# Reshaping a nanobody against TeaD

A phenylalanine sits in a loop of TeaD, a TRAP-T-associated universal stress protein from Methanomicrobiales, with polar neighbours on either side. The starting nanobody in this series surrounded that ring with framework and CDR2 side chains, while its CDR3 reached toward a nearby histidine.

Target sequence: MYEKILLATDGSENARRAAGEAVRLAKQLSSQVILVYIFSNPPSQSRMAKANFDVHSILEEDAKIAIKDTIDLFEAEALPYTLKVGIGDPAAEITDIAGKENADLVVIGSRGLGAIKGAVIGSVSQKVASRVTCPIMIVK

Starting nanobody: EVQLVESGGGLVQPGRSLTLSCAASGFIFSTGAAGWYRQAPGKQRELVAAIFFSITYYADSVKGRFTISRDNAKNSIYLQMNSLRPEDTALYYCAASGPSEPPQYWGQGTQVTVSS

Backbone model:
């Protein structure tokens, strides 16, 4: 049960709480975790040129910095994970990755960095919940 | 399967123009980085021009002479090469790189020869 957990994170405080729940589940269930970070904007032109337009390597490096706390949490617990990065609409990218990876559970925070103040569930989380075909855990 | 197919190369005199085209299947240019590389005999392959979203890049040796563009409807990129010089003689490759998956994808190349 829940052999492959997709944890979607934007590095926000709410996403860090979701990471904590995903770690707890993965320890108890011996799950594989796919850690997903979606960029809203491309890297600067100077960074792209310096890296000879190796887009994946730049984004992977930047993601590791942006979600260092989450990565540290997985490493401190000796939990394996696979990092996946993307650019674009977060809900679309998360849903696509969940399908391609055959995720058994999606774990996501209830709100992200751009959430409307006072909203219970952010728009990304709502859209992911309506689009994925596996169970979803929305962590407050 | 990703396929990148270049066309438009040939033999031209110095000062003339050529347009290279690259059509993709299995990869969507609007979702990743795409560009043109070239390799002259005995030299290392070098990036000539690239496009990623609204960002364009040109090597210093081609700035002002070459223009990269993308047609999302045709899923194609182009390299307009003006004021061609003998040192532009090379095998030109179309390449694409996605944000989430390595490796880069490469076409077979199209030869551009600039000679009087």
């Amino acid at each position: 049960m829940y052999e492959k957990i997709l944890l979607a994170t934007d590095g926000s405080e709410n996403a860090r709480r979701a990471a904590g729940e995903a770690v707890r589940l993965a320890k108890q269930l011996s799950s594989q975790v796919i850690l997903v970070y979606i960029f809203s904007n491309p890297p600067s032109q100077s960074r792209m040129a310096k890296a000879n337009f190796d887009v994946h390597s730049i984004l992977e490096e930047d993601a590791k910095i942006a979600i260092k706390d989450t990565i540290d949490l997985f490493e401190a617990e000796a939990l394996p994970y696979t990092l996946k990065v993307g650019i674009g609409d977060p809900a679309a990218e998360i849903t696509d990755i969940a399908g391609k990876e055959n995720a058994d559970l999606v774990v996501i925070g209830s709100r992200g960095l751009g959430a409307i103040k006072g909203a219970v569930i952010g728009s990304v989380s709502q859209k992911v919940a309506s689009r994925v075909t596996c169970p979803i855990m929305i962590v407050k | 399967e990703v396929q990148l197919v270049e066309s438009g190369g040939g033999l031209v005199q110095p000062g003339r123009s050529l347009t290279l085209s690259c059509a993709a299947s299995g990869f969507i240019f609007s979702t990743g980085a795409a560009g043109w590389y070239r390799q002259a005999p005995g030299k290392q392959r070098e990036l000539v021009a690239a496009i990623f979203f609204s960002i364009t890049y040109y090597a210093d040796s081609v700035k002002g002479r070459f223009t990269i563009s993308r047609d999302n409807a045709k899923n194609s990129i182009y390299l307009q090469m003006n004021s061609l010089r003998p040192e532009d003689t090379a095998l030109y490759y179309c390449a694409a790189s996605g944000p989430s998956e390595p490796p880069q994808y490469w076409g077979q190349g199209t030869q551009v020869t600039v000679s009087s």

Every structure and binding effect here was predicted by computer, and none was measured. Numbering runs sequentially along each chain rather than following an antibody scheme. A script chose the changes and applied them to the running best.

## p.Gln104Arg

Put simply, p.Gln104Arg was predicted to make the binder stick to TeaD more tightly. The original CDR3 glutamine only grazed the target's Asn52 and Phe53, the loop phenylalanine. Arginine formed a hydrogen bond to the backbone of target Asn52 and lay against Asp54, probably helped by its longer reach and its positive charge beside an acid.

Elsewhere, binder Ser97 gained a hydrogen bond to target Asp54 and binder Ile55 met target Met48, although binder Pro102 left target His56. This mutant became the running best.

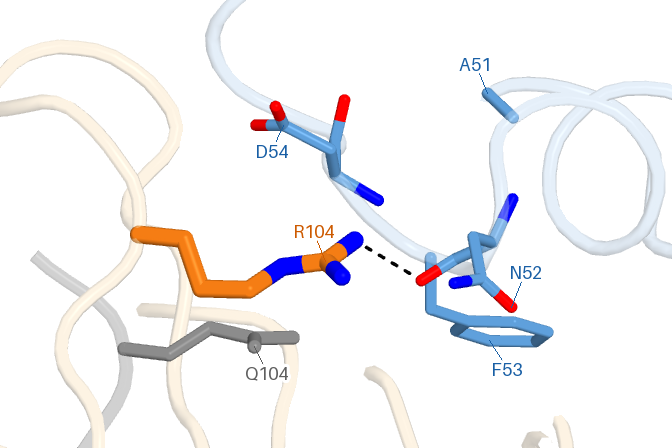
The p.Gln104Arg change, with the old side chain in gray, the new one in orange, and target Ala51, Asn52, Phe53 and Asp54 in blue. Dashes in these pictures mark polar contacts in a single prediction; the discussion ignores those that don't recur across predictions.

## p.Thr56Ile and p.Ser97Gln

Relative to the running best, p.Thr56Ile with p.Ser97Gln seemed to favor complex formation in the model. Binder position 56, in CDR2, bonded to target Gln45 through its backbone with either side chain. In CDR3, Gln97 kept serine's hydrogen bonds to target Asp54 and the backbone of Val55 and His56, and it also leaned on His56. Binder Pro102 returned to that histidine too.

The contacts suggested that Gln97 mattered more, but neither change was tried alone. Both were carried forward.

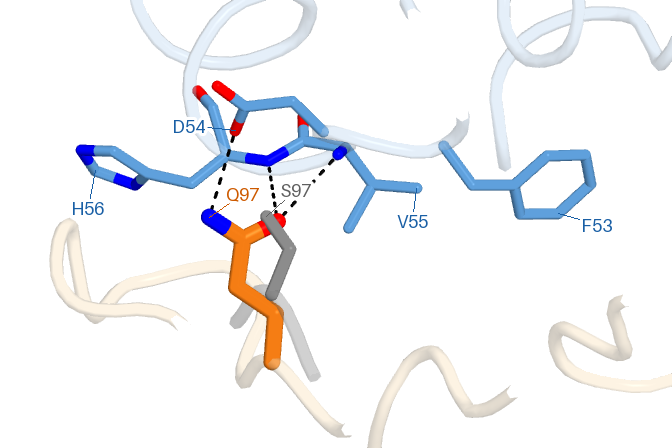
The p.Ser97Gln change beside target Phe53, Asp54, Val55 and His56.

## p.Tyr57Met

Introduced into the binder, p.Tyr57Met compromised the predicted affinity. The CDR2 tyrosine had spanned target Gln45, Ala49 and Phe53, whereas methionine missed Gln45. Other binder residues closed in on target Phe53, but framework residues Tyr37 and Leu47 lost their hold on that loop. A flexible chain may have been a poor substitute for a broad, flat ring, and Tyr57 stayed.

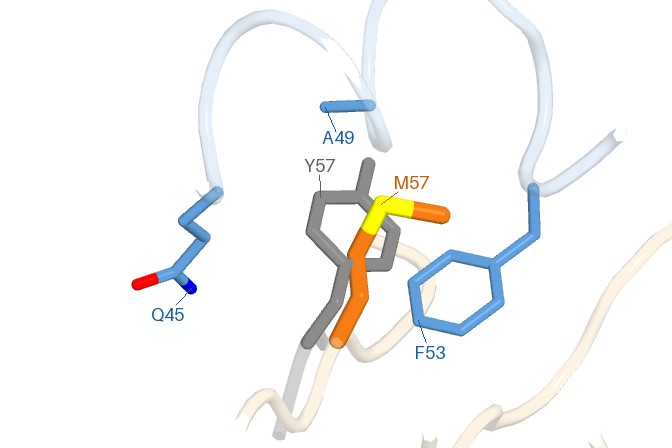
The p.Tyr57Met change beside target Gln45, Ala49 and Phe53.

## p.Gly98Gln

Once the binder acquired p.Gly98Gln, the complex was expected to be more stable. Direct contacts did not explain this, since glycine and glutamine both merely brushed target His56. Further along CDR3, the backbone of Glu101 gained a hydrogen bond to His56, while Glu101 gave up a salt bridge to target Lys84 and Ser100 lost a bond to the backbone of target Val85.

Replacing a flexible glycine may have favored a different loop shape. Gln98 joined Arg104, Ile56 and Gln97 in the running best.

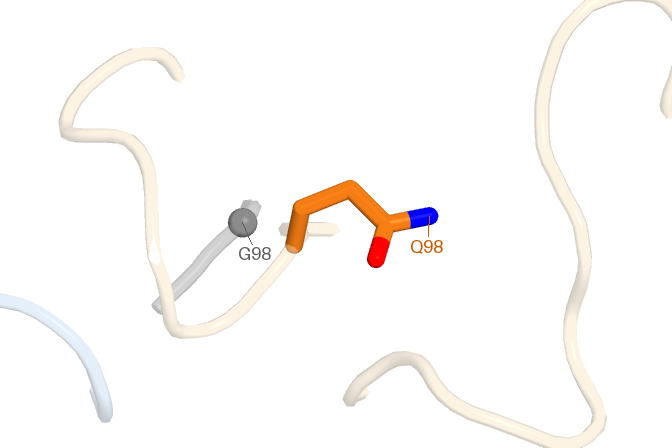
The p.Gly98Gln change, with no target residue near enough to be drawn.

## p.Ile55Leu and p.Glu101Asp

The binder was altered by p.Ile55Leu and p.Glu101Asp, and its modelled grip loosened. In CDR2, leucine kept isoleucine's contacts with target Pro42 and Met48 but lost Gln45. In CDR3, aspartate lacked the backbone hydrogen bond to target His56. Either loss could have been responsible, conservative as both changes were, and neither was kept.

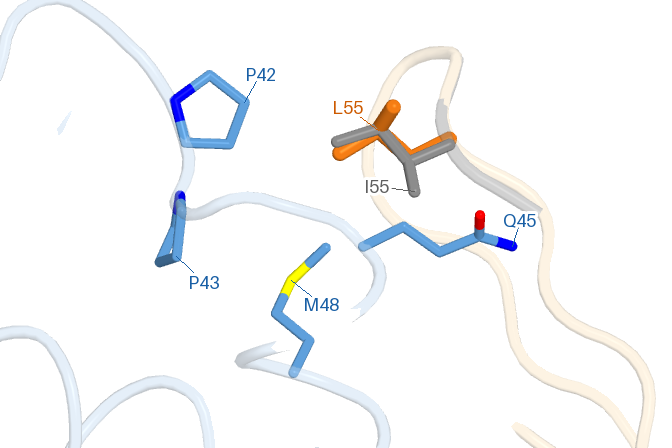
The p.Ile55Leu change beside target Pro42, Pro43, Gln45 and Met48.

## p.Gln97Leu

In short, p.Gln97Leu was predicted to make the binder stick far less tightly. Leucine rested against target Asp54 and Val55, but its hydrocarbon side chain could not reproduce glutamine's hydrogen bonds to Asp54 and the neighbouring backbone. The bond from binder Glu101 to target His56 also disappeared. Covering polar groups without offering them a partner was the likely cost, and Gln97 remained.

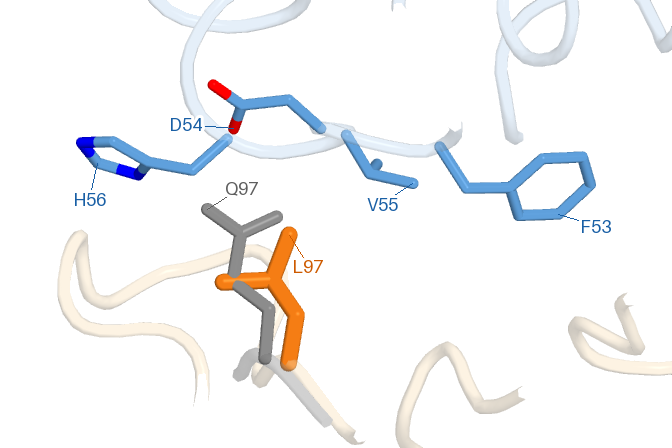
The p.Gln97Leu change beside target Phe53, Asp54, Val55 and His56.

## p.Tyr57Phe

Compared with the running best, p.Tyr57Phe seemed to leave predicted complex formation essentially unaffected. Phenylalanine covered target Gln45, Ala49 and Phe53 just as tyrosine had, which suggested that the ring did the work and the hydroxyl added little. The running best kept its tyrosine.

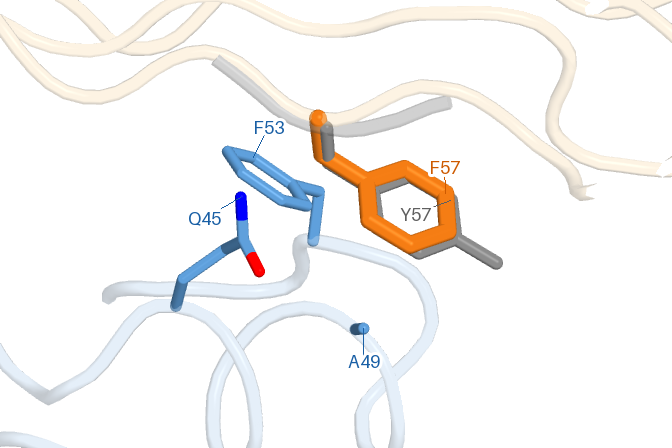
The p.Tyr57Phe change beside target Gln45, Ala49 and Phe53.

## p.Tyr57Met with Gln98 in place

Introduced into a binder that now carried Gln98, p.Tyr57Met again lowered the computed affinity. This time methionine reached target Gln45 as well as Ala49 and Phe53, so a missing Gln45 contact could not account for both results.

The surroundings shifted instead. Binder Ala33 and Phe52 met target Phe53, but binder Leu47 left it, Phe52 left target Met48, and the backbone of binder Ile56 lost its bond to Gln45. The ring may have helped to seat its neighbours, and the change was dropped.

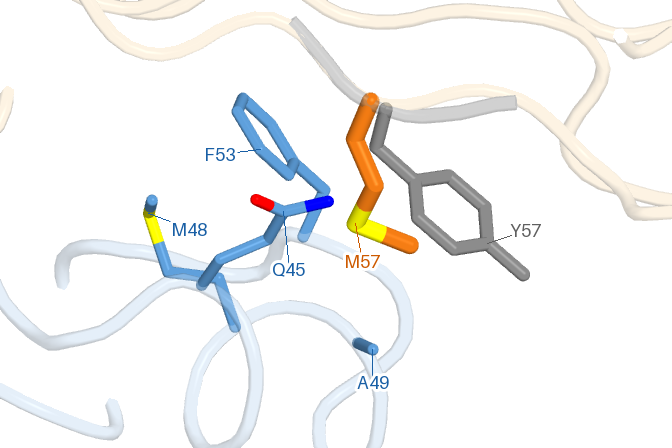
The p.Tyr57Met change beside target Gln45, Met48, Ala49 and Phe53.

## p.Ile56Leu

With p.Ile56Leu in the binder, the complex was expected to be about as stable as before. Leucine preserved the backbone hydrogen bond to target Gln45, as threonine and isoleucine had. A contact made by the main chain plausibly left the side chain some freedom. Ile56 was retained.

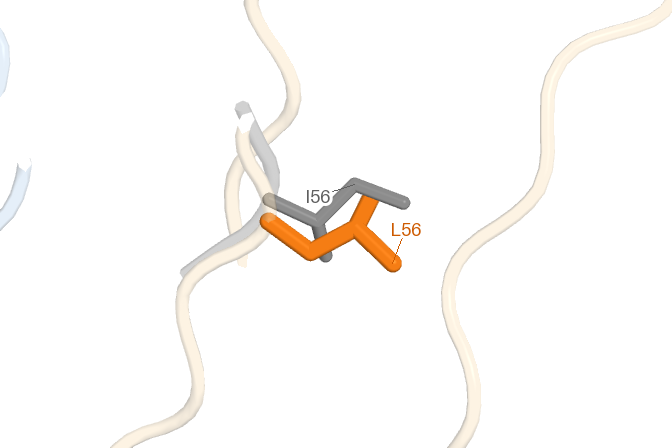
The p.Ile56Leu change, with no target residue close enough to appear.

## p.Ser100Leu

The binder was altered by p.Ser100Leu, which greatly loosened its predicted grip. Serine had only skimmed target His56, Val85 and Gly86. Leucine made fuller contact with the strand residues Val85 and Gly86, but the backbone bond from binder Glu101 to target His56 vanished. The extra bulk may have pushed CDR3 out of position, so the serine stayed.

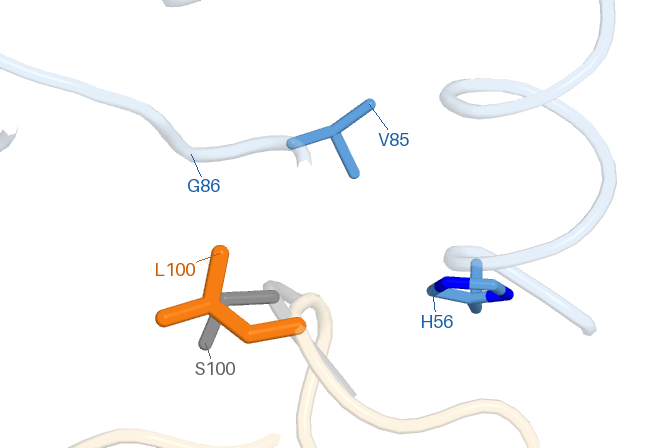
The p.Ser100Leu change beside target His56, Val85 and Gly86.

## p.Pro102His

Put simply, p.Pro102His left the binder sticking about as tightly as before in the prediction. Both proline and histidine rested against target His56, so this CDR3 contact apparently did not depend on proline's rigidity. The running best was unchanged.

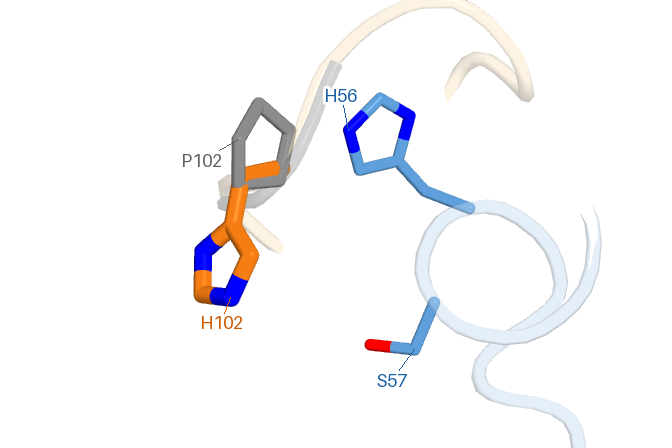
The p.Pro102His change beside target His56 and Ser57.

## p.Gln97Phe and p.Ser100Asn

Relative to the running best, p.Gln97Phe with p.Ser100Asn seemed to strongly disfavor the modelled complex. The new phenylalanine lay against target Phe53 and Val55 but made none of glutamine's hydrogen bonds, while Asn100 stayed at the fringe of the site. Binder Ala33 lost target Val55, binder Leu47 lost target Asn52, and the Glu101 backbone released target His56.

The result echoed p.Gln97Leu, although the asparagine could have contributed. Both changes were discarded.

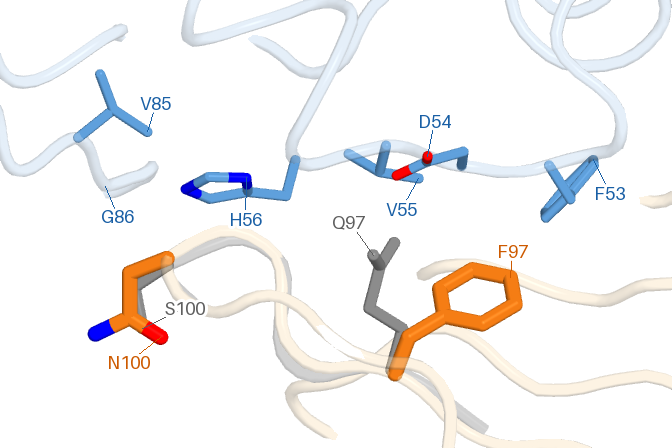
The p.Gln97Phe and p.Ser100Asn changes beside target Phe53 through His56, Val85 and Gly86.

## p.Tyr57Asn

Placed in the binder, p.Tyr57Asn gave a weaker predicted affinity. Asparagine touched target Ala49 and Phe53 but fell short of Gln45, and binder Gln97 sat less snugly against target Asp54. A small polar amide probably could not cover this largely nonpolar patch as an aromatic ring did. Tyr57 stayed.

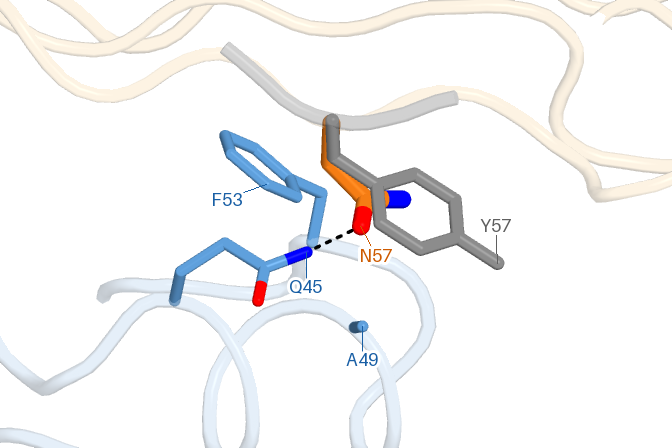
The p.Tyr57Asn change beside target Gln45, Ala49 and Phe53.

## p.Phe52Ile

When the binder acquired p.Phe52Ile, the computed stability of the complex stayed about the same. The CDR2 phenylalanine had contacted target Pro42, Met48, Val55 and Ile87, of which isoleucine kept Met48 and Val55. Binder Ala33 lost Val55, but the binder's own Phe53 picked up Pro42, perhaps compensating for the smaller side chain. Phe52 was retained.

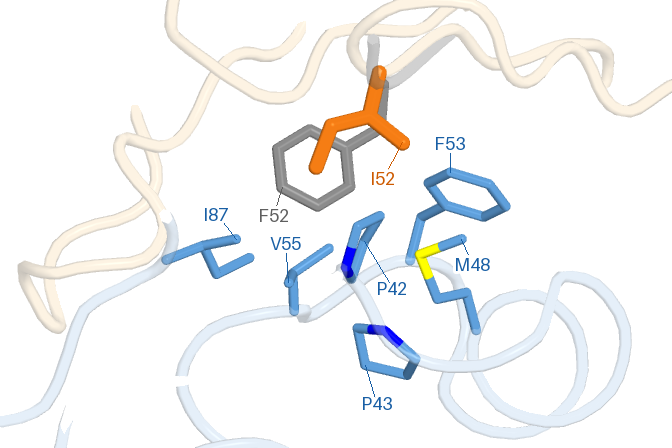
The p.Phe52Ile change among target Pro42, Pro43, Met48, Phe53, Val55 and Ile87.

## p.Ile55Tyr

Altering the binder with p.Ile55Tyr loosened its modelled grip. Like leucine before it, tyrosine kept target Pro42 and Met48 but lost Gln45. Binder Ala33 also slipped off target Val55. Isoleucine, which branches close to the backbone, may have fitted this spot more closely, and it remained in place.

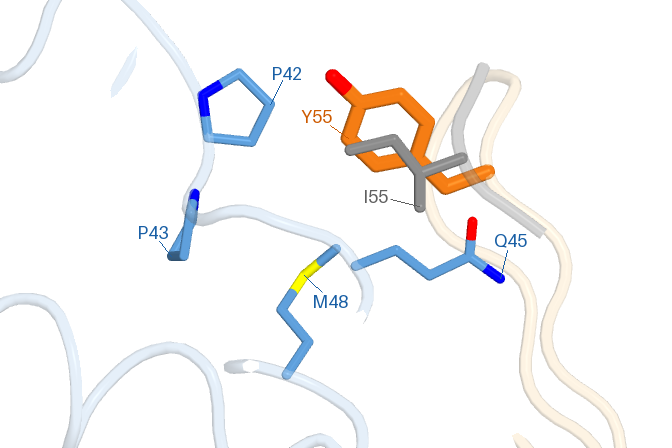
The p.Ile55Tyr change beside target Pro42, Pro43, Gln45 and Met48.

## p.Ser100Gly and p.Glu101Lys

In plain terms, p.Ser100Gly with p.Glu101Lys was predicted to make the binder stick much less tightly. Gly100 made only glancing contact, and Lys101 lacked the backbone hydrogen bond to target His56. A new bond from binder Arg104 to the backbone of target Phe53 did not rescue the mutant. Added flexibility, reversed charge or both may have unsettled CDR3, and neither change was kept.

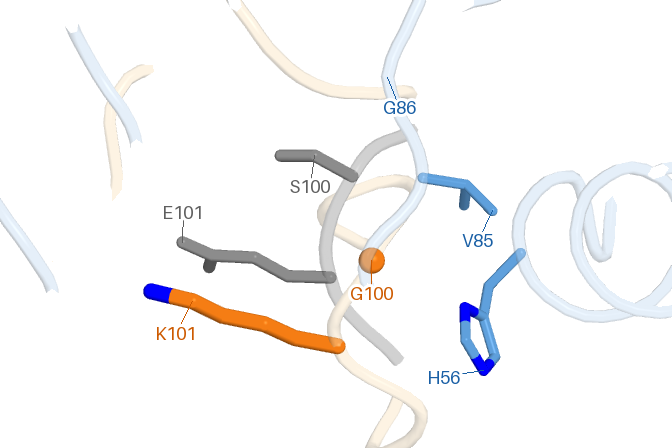
The p.Ser100Gly and p.Glu101Lys changes beside target His56, Val85 and Gly86.

## The best design

The top-ranked mutant carried p.Thr56Ile, p.Ser97Gln, p.Gly98Gln and p.Gln104Arg. It was predicted to bind far better than the start, and its interface was modelled with confidence.

Final sequence: EVQLVESGGGLVQPGRSLTLSCAASGFIFSTGAAGWYRQAPGKQRELVAAIFFSIIYYADSVKGRFTISRDNAKNSIYLQMNSLRPEDTALYYCAAQQPSEPPRYWGQGTQVTVSS

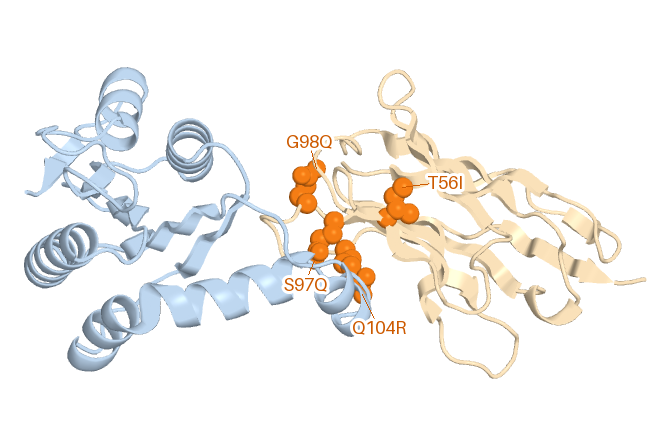
The whole final complex, with TeaD in pale blue, the binder in pale orange, and side chains that differ from the start as orange spheres.

## What TeaD wanted from a binder

Along target Asn52 to His56, the predictions favored polar partners: glutamine at binder position 97 to bond with Asp54 and the adjacent backbone, and arginine at 104 to join framework Tyr37 at the backbone of Asn52. They also favored glutamine over glycine at 98, and a CDR3 shape that offered the backbones of Pro99 and Glu101 to target His56.

On the nonpolar side of the site, they favored an aromatic ring at binder position 57, covering target Ala49 and Phe53, and isoleucine at 55 against target Pro42, Gln45 and Met48. Binder positions 52, 56 and 102 were more forgiving, accepting isoleucine, leucine and histidine respectively.

The predictions argued against hydrophobic residues at binder position 97, leucine's bulk at 100, tyrosine at 55 and losing the ring at 57. Changes around 100 and 101 called for particular care, since every mutant that lost the backbone bond from position 101 to target His56 ranked lower, even when it gained contacts elsewhere.